An arginine on a helix stands at the centre of this site on an ORF6C domain-containing protein from Lysinibacillus, with more arginines, several tyrosines and a lysine nearby. The binder is an antibody Fv.

Target: MPVLQQGECRRLRTAIGARIYQLTTIKGAQGPLYKALYSALKERYHVDSYSSIHPKDLQDAIRFVESWKG

Starting design: VH: QVQLKESGPGLVAPSQSLSITCTVSGFSLASNDVHWVRQPPGKGLEWLGVIFIYGNPLYNSALMSRLSINRDNSKSQVFLKLNSLQTDDTAIYYCAREPVDKDVDLDYWGQGTLVTVSA VL: DIQMTQSPASLSASVGETVTITCRASENIRNFLAWYQHKQGKSPQLLVYNANNLAEGVPSRFSGSGSGTQFSLKINSLQPEDFGSYYCQHDSSLEITFGGGTKLEIK

A model of the two together, with the target as the first chain:
Amino acid sequence: MPVLQQGECRRLRTAIGARIYQLTTIKGAQGPLYKALYSALKERYHVDSYSSIHPKDLQDAIRFVESWKG
Amino acid sequence: QVQLKESGPGLVAPSQSLSITCTVSGFSLASNDVHWVRQPPGKGLEWLGVIFIYGNPLYNSALMSRLSINRDNSKSQVFLKLNSLQTDDTAIYYCAREPVDKDVDLDYWGQGTLVTVSA
Amino acid sequence: DIQMTQSPASLSASVGETVTITCRASENIRNFLAWYQHKQGKSPQLLVYNANNLAEGVPSRFSGSGSGTQFSLKINSLQPEDFGSYYCQHDSSLEITFGGGTKLEIK
């Protein structure tokens, strides 16, 4: 069962970090947003870890992250 | 050839701020993250933070109230600032790259720069 | 935050011996684990990525194994240049963490 490889996980984490920074630059506010976005990814793809997302879904996951409102 | 080089102040007094510059060559900050790692004398490696390819930083949560990481892509430079220095901030400070499009980790490191925090 | 517990903290071995260093993660990190060698006076050097892939230029006497939460670095036929410290590191989340290190002393 294919899952994201290390480089693909890094690309998704990069998108996550960029989105959270876009939503707020206040360091104390970012932690809860990270937690919420990781949970949203796990729920959307029915996985226990973002790293278990299927590689065919990587671009959809990046687009989901890029439009995520918090 | 990929190179990273740290340049720092050497000796700094407590309560002051530390600034270190990492100058990179042989790769682009647009496709590689740059991490900061330090090693206090006689202790292990401690990850401090990263600046991602889009210019956003992330910090070790234990230090984030005192850390800033910035960059200037036109100068191929990444900057570390650590405020409110204490003597236990004495360490060798490294920058290291992480390519975002490969399945490798911190594959190239700078030589490190020793910063001593002493009254 | 994912914690990495490395053991032993130090060990001594003779040239030609085989040693194994272990690393445990506080949660499942799949195979997203790297090993580094750090000799005094030098920069850290990547040895292994993805738990079991040797980095370019690393001698084949080094091998990594494990997945999930348990990982090992094995060094066959120790050479004098292998003394120094070894660190594991996870790459499973945005914040990365190093293990506490293993100091390898050659008798």

All structures and binding effects here come from computation, not from experiment. H: and L: mark the binder's heavy and light chains, each numbered sequentially, and residues without a prefix are the target's. Each variant is compared with the baseline, the best design so far, and its mutations are kept only if it becomes the new baseline.

Q: In CDR-H2, H:Y59 rests against K27. What does H:Y59→E do?

A: The variant ties with the baseline in silico. Glutamate forms a salt bridge with K27, but H:L58 loses Y34, so gain and loss may cancel.

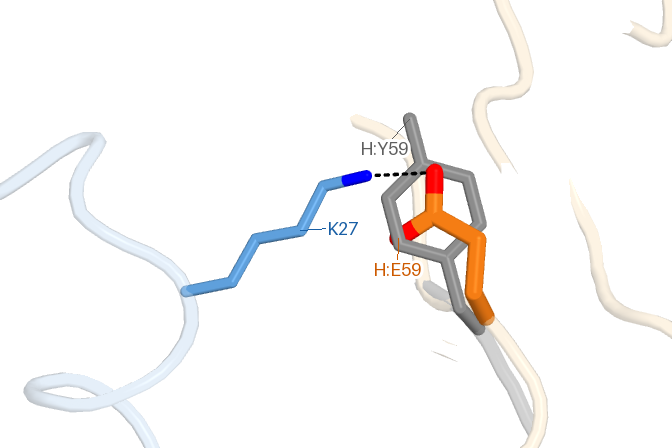
H:Y59→E beside K27, with the old side chain gray, the new one orange and target residues blue. Throughout, dashed lines are the polar contacts of just the one model drawn; the discussion ignores those that don't recur across predictions.

Q: Also in CDR-H2, H:Y54 lies against T14. How does H:Y54→L fare?

A: It outperforms in silico and becomes the baseline. Leucine touches both T14 and A18, and its compact, nonpolar side chain probably suits these small helix residues.

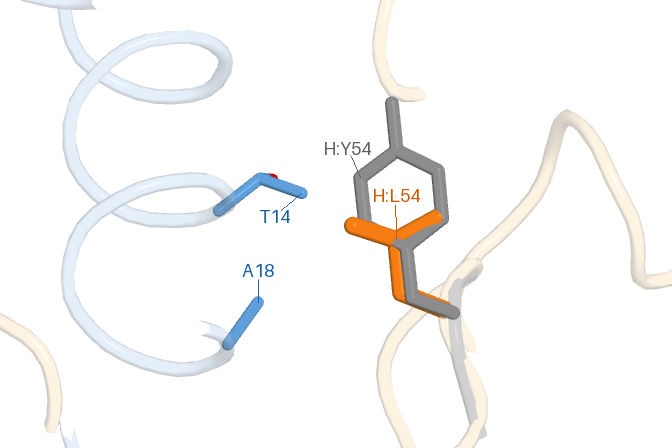
H:Y54→L with T14 and A18.

Q: H:L54 covers T14 and A18, and the backbone of L:S92 in CDR-L3 hydrogen-bonds to Y50. What comes of H:L54→W + L:S92→L?

A: The pair underperforms in silico. All those contacts persist and L:L92 adds packing against Y50, so the contacts do not explain the decline.

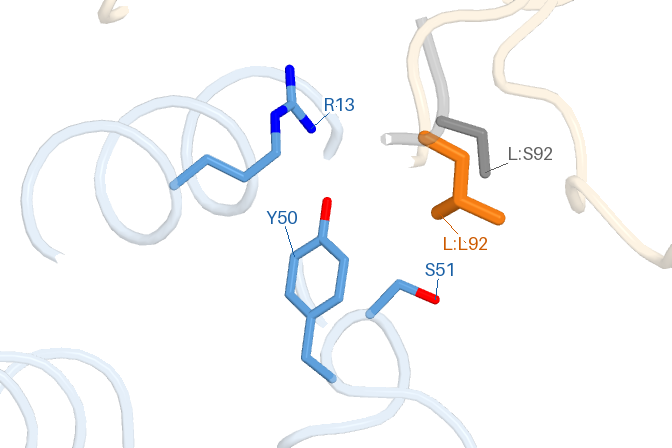
L:S92→L with R13, Y50 and S51.

Q: H:N56 in CDR-H2 hydrogen-bonds to the G17 backbone and touches Y21, while L:S92 bonds to Y50. What about H:N56→T + L:S92→E?

A: This variant underperforms badly in silico, and no reliable bound arrangement emerges. Threonine may be too short to reach G17, but either mutation could be responsible.

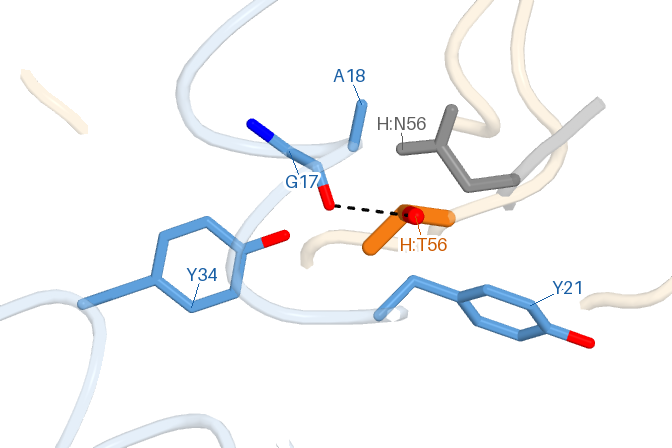
H:N56→T with G17, A18, Y21 and Y34.

Q: L:F32 in CDR-L1 sits against Q6 and C9. What happens with L:F32→Y?

A: In silico it underperforms by a wide margin, leaving the binder's placement uncertain. Only a hydroxyl is added, which suggests little room or no polar partner at the ring's tip.

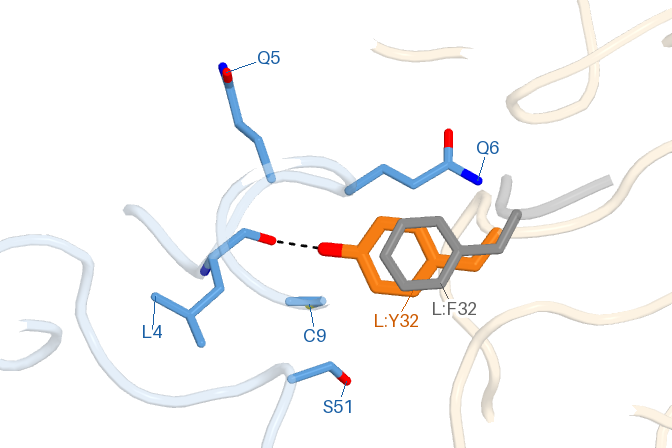
L:F32→Y with L4, Q5, Q6, C9 and S51.

Q: H:D103 in CDR-H3 hydrogen-bonds to the G7 backbone, L:F32 touches Q6 and C9, and L:N50 in CDR-L2 touches Q6. How does H:D103→S + L:F32→R + L:N50→H compare?

A: It underperforms severely in silico, without a trustworthy model of the complex. Placing a cation near an arginine-rich helix is a plausible cause, though no mutation is isolated.

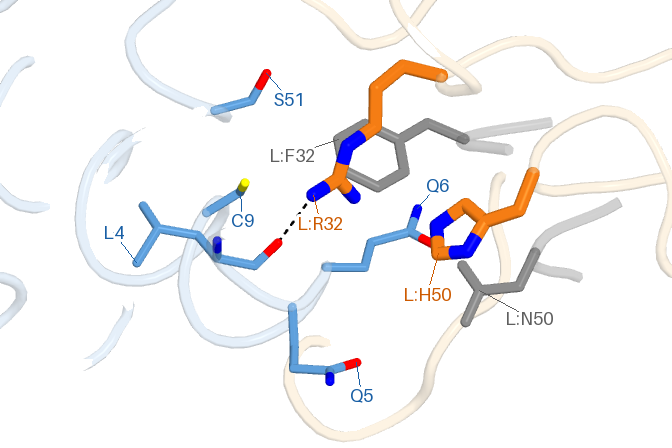
L:F32→R + L:N50→H with L4, Q5, Q6, C9 and S51.

Q: With H:L54 on T14 and A18, and H:D103 bonded to G7, what does H:L54→R + H:D103→S bring?

A: The combination underperforms in silico. Arginine keeps T14 and forms a salt bridge with E66, but leaves A18, which H:N56 picks up. Serine only grazes the target, and H:I53 loses T14. The new ion pair may not repay these losses.

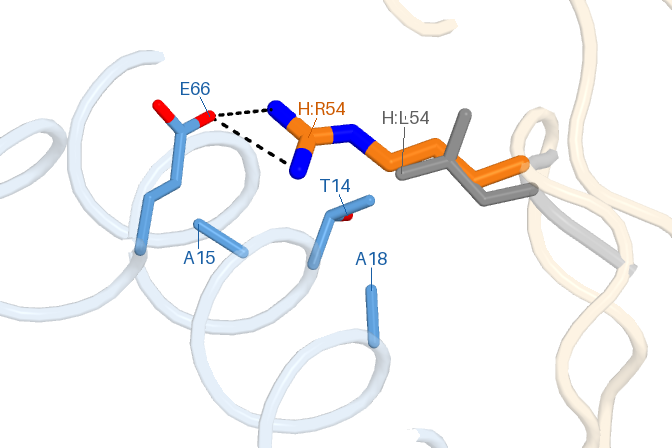
H:L54→R with T14, A15, A18 and E66.

Q: H:D103→Y puts a ring where aspartate bonds to the G7 backbone. What is the result?

A: It underperforms in silico. Tyrosine leans on G7 without the hydrogen bond, while H:K102 loses its bond to R10, H:D105 its bond to Q6, and H:I53 its contact with T14. The bulk probably disturbs CDR-H3.

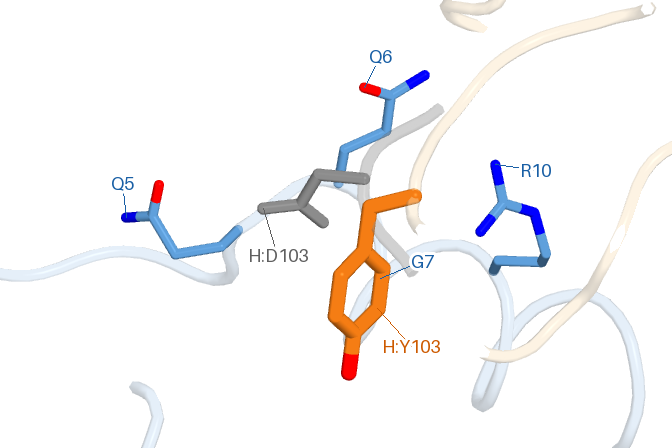
H:D103→Y with Q5, Q6, G7 and R10.

Q: L:L94 in CDR-L3 nestles among R13, Y34 and Y38. How does L:L94→Y do?

A: In silico, the variant underperforms. The ring retains Y34 and Y38 but loses R13, suggesting that branched leucine fits this surface better.

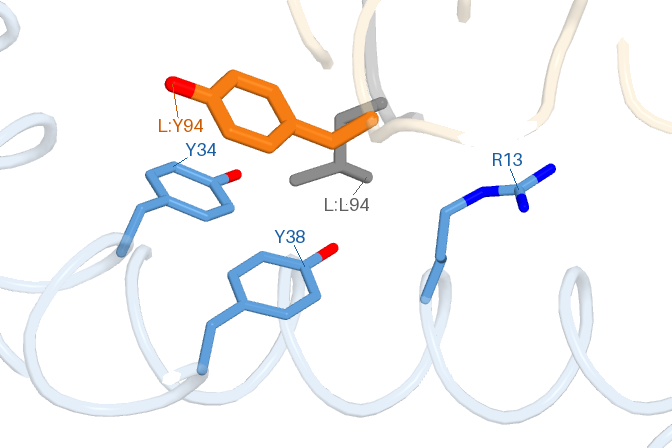
L:L94→Y with R13, Y34 and Y38.

Q: H:E98 in CDR-H3 lies against R10 and forms a salt bridge with it. What follows from H:E98→R?

A: It outperforms in silico and is carried forward. Arginine still lies against R10, now with like charges close by at R10 and R13. The H:D103 backbone gains a bond to R10, while H:L54 loses T14, H:L58 loses Y34 and H:D105 loses Q6. These contacts offer no clear explanation.

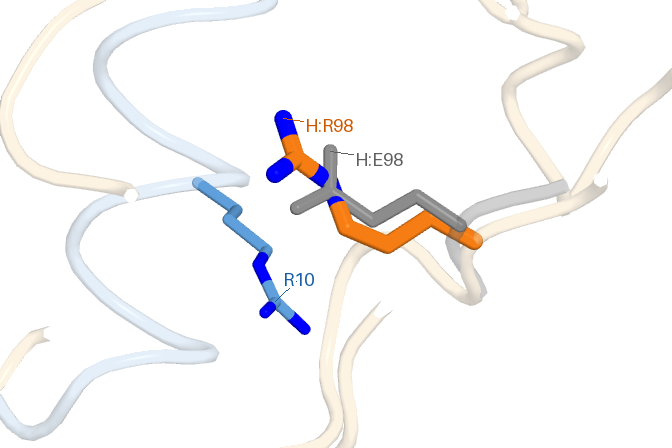
H:E98→R with R10.

Q: H:N56 contacts G17, A18 and Y21, L:F32 contacts Q6 and C9, and L:S93 in CDR-L3 brushes R13. What about H:N56→S + L:F32→L + L:S93→E?

A: Together they underperform in silico. Serine keeps only Y21, leucine keeps only Q6, and glutamate hardly reaches R13 or Y50. Despite some packing regained elsewhere, losing the G17 bond or the C9 contact could account for this.

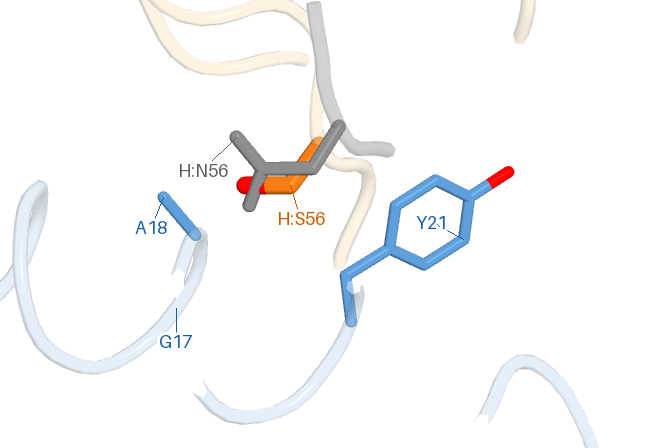
H:N56→S with G17, A18 and Y21.

Q: L:F32→W enlarges the ring that meets Q6 and C9. How does it compare?

A: It underperforms heavily in silico. Tryptophan also reaches S51, but the binder shifts, and H:I53 loses T14, H:L54 loses A18 and H:D103 loses R10. The larger ring seems to pry the heavy chain out of position.

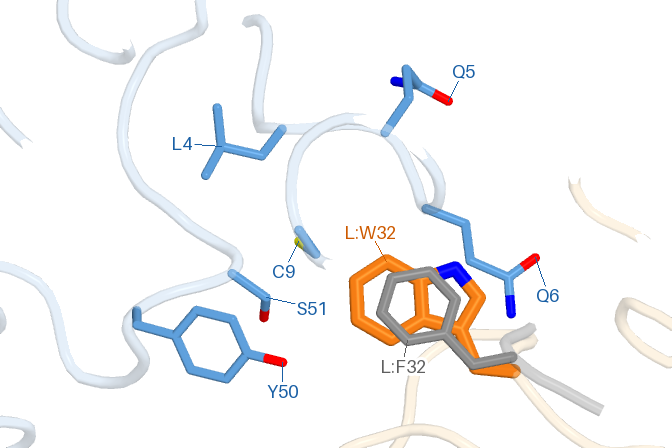
L:F32→W with L4, Q5, Q6, C9, Y50 and S51.

Q: L:D91 in CDR-L3 forms salt bridges with R10 and R13, and hydrogen-bonds to Q6 and, through its backbone, to R13. What does L:D91→L do?

A: The variant underperforms by a large margin in silico. Leucine merely touches R13, and although L:N50 gains a bond to Q6, other contacts with R10, R13 and T14 disappear. Nonpolar bulk is probably costly among these charged groups.

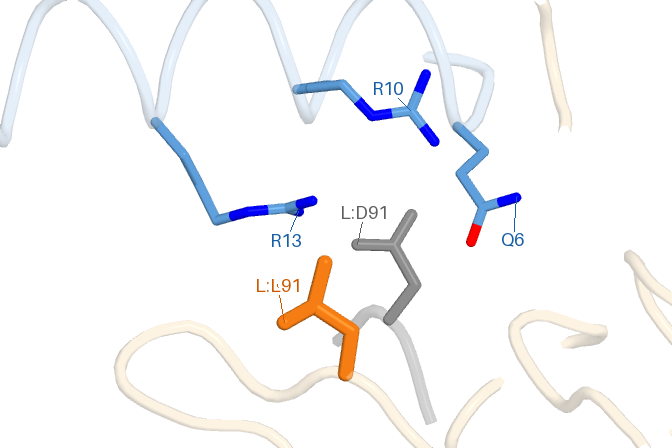
L:D91→L with Q6, R10 and R13.

Q: H:Y59 still rests against K27. What happens with H:Y59→R?

A: It runs level with the baseline in silico. Arginine makes no lasting target contact, the framework backbone bonds from H:M64 and H:L67 to K27 vanish, and H:N56 loses G17. This edge of the interface appears forgiving.

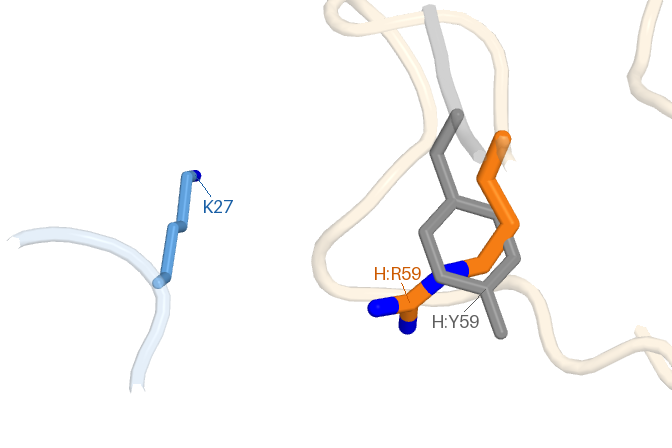
H:Y59→R with K27.

Q: The backbone of H:K102 in CDR-H3 bonds to R10, and L:D91 engages Q6, R10 and R13. How does H:K102→E + L:D91→G fare?

A: The pair outperforms in silico, giving a new baseline. H:E102 keeps the R10 bond, and glycine bonds to Q6 and R13 through its backbone. H:D101 gains a salt bridge with R11, H:L54 regains T14, and H:R98 is no longer close to R13. A more acidic CDR-H3 may suit this basic helix, and glycine avoids leucine's bulk, but their contributions cannot be separated.

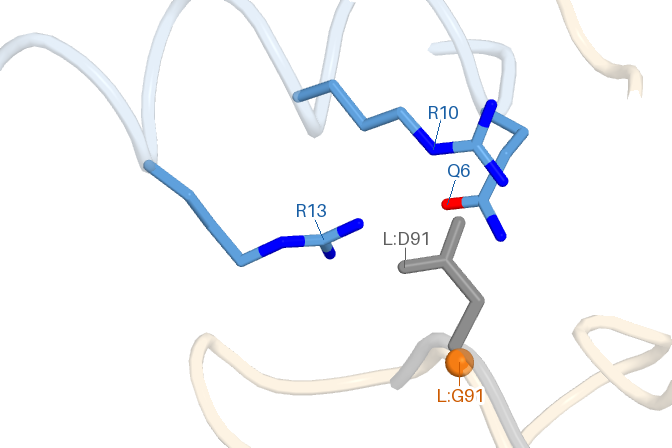
L:D91→G with Q6, R10 and R13.

Q: L:F32 touches Q6 and C9, and L:L94 touches R13 and Y34. What comes of L:F32→L + L:L94→G?

A: In silico this underperforms drastically, and the binder finds no dependable position. Shrinking both side chains probably removes too much of the light chain's nonpolar support.

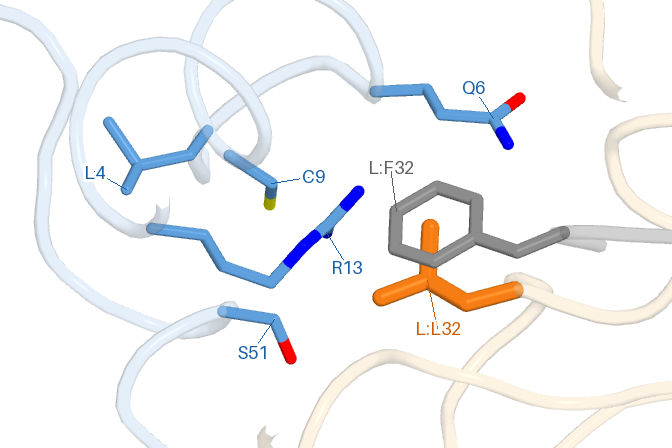
L:F32→L with L4, Q6, C9, R13 and S51.

Q: H:F52 in CDR-H2 has no stable target contact, H:D103 meets Q6 and G7, and the L:G91 backbone bonds to Q6 and R13. What about H:F52→Q + H:D103→S + L:G91→D?

A: The variant roughly matches the baseline in silico. Aspartate restores salt bridges with R10 and R13, the serine backbone bonds to R10, and glutamine skims R13, T14 and G17. Lost bonds to G7 and from H:N56 to G17 may offset the gains.

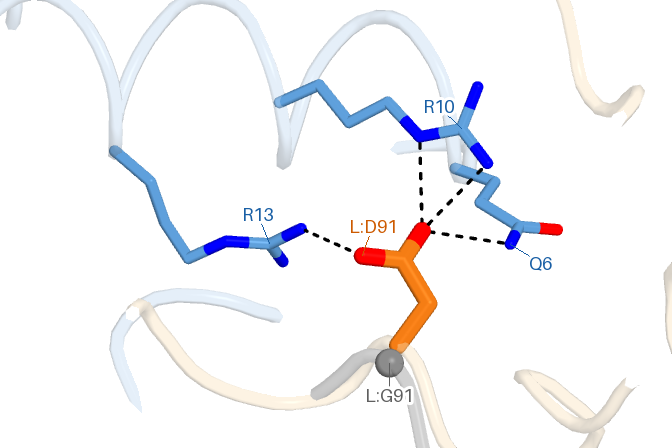
L:G91→D with Q6, R10 and R13.

Q: H:D103 meets Q6 and G7, L:G91 bonds to Q6 and R13, and L:S93 only brushes R13. How does H:D103→S + L:G91→D + L:S93→D compare?

A: It outperforms in silico and becomes the baseline. Serine hardly touches the target, but L:D91 pairs with R10 and R13, and L:D93 hydrogen-bonds to Y38 and, through its backbone, to R13. H:L58 regains Y34 and L:L94 regains Y38. L:D93 plausibly helps, although this variant also differs from the previous one in retaining H:F52.

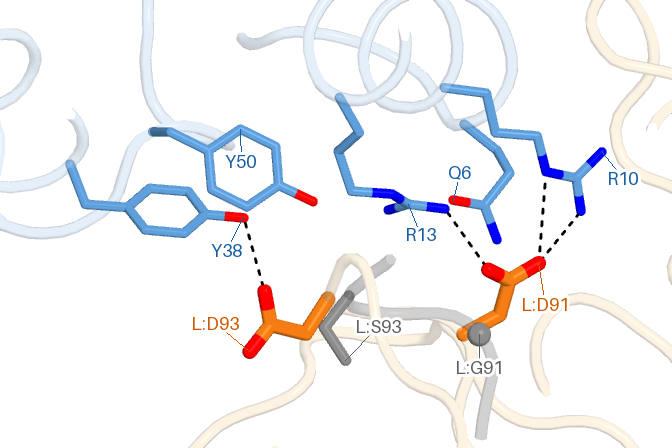
L:G91→D + L:S93→D with Q6, R10, R13, Y38 and Y50.

That variant is the best overall and far outperforms the starting design in silico, with a confidently predicted interface. It carries H:Y54→L + H:E98→R + H:K102→E + H:D103→S + L:S93→D, with L:D91 restored.

Final design: VH: QVQLKESGPGLVAPSQSLSITCTVSGFSLASNDVHWVRQPPGKGLEWLGVIFILGNPLYNSALMSRLSINRDNSKSQVFLKLNSLQTDDTAIYYCARRPVDESVDLDYWGQGTLVTVSA VL: DIQMTQSPASLSASVGETVTITCRASENIRNFLAWYQHKQGKSPQLLVYNANNLAEGVPSRFSGSGSGTQFSLKINSLQPEDFGSYYCQHDSDLEITFGGGTKLEIK

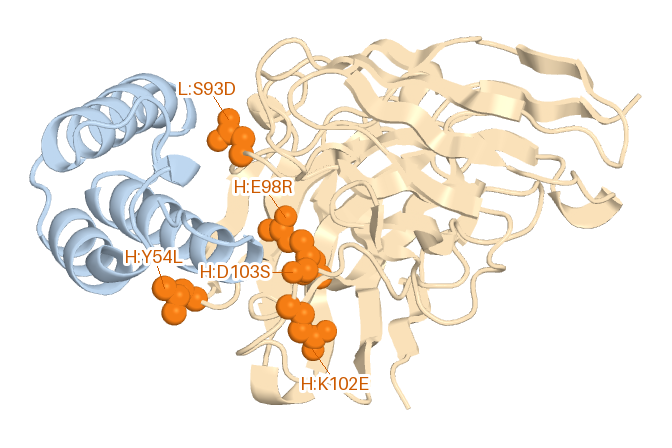
The final complex, with the target pale blue, the binder pale orange and side chains that differ from the start as orange spheres.

The predictions favor a binder that surrounds the target's arginines with acids and backbone hydrogen bonds. CDR-H3 holds R10 through H:D105 and the backbone of H:P99, H:E102 and H:V104, while H:D101 meets R11. L:D91 pairs with R10 and R13, though glycine is tolerated there alongside H:E102, and L:D93 reaches R13 and Y38. Charge matching is not the whole story, since arginine is preferred to glutamate at H:98.

Around this core, the predictions favor closely fitted side chains: phenylalanine at L:32 against Q6 and C9, leucine at L:94 among R13, Y34 and Y38, leucine at H:54 over T14 and A18, and probably asparagine at H:56 for the G17 backbone. H:59 accepts either charge. They argue against replacing L:F32, placing tyrosine at H:103 or L:94, and putting nonpolar bulk at L:91.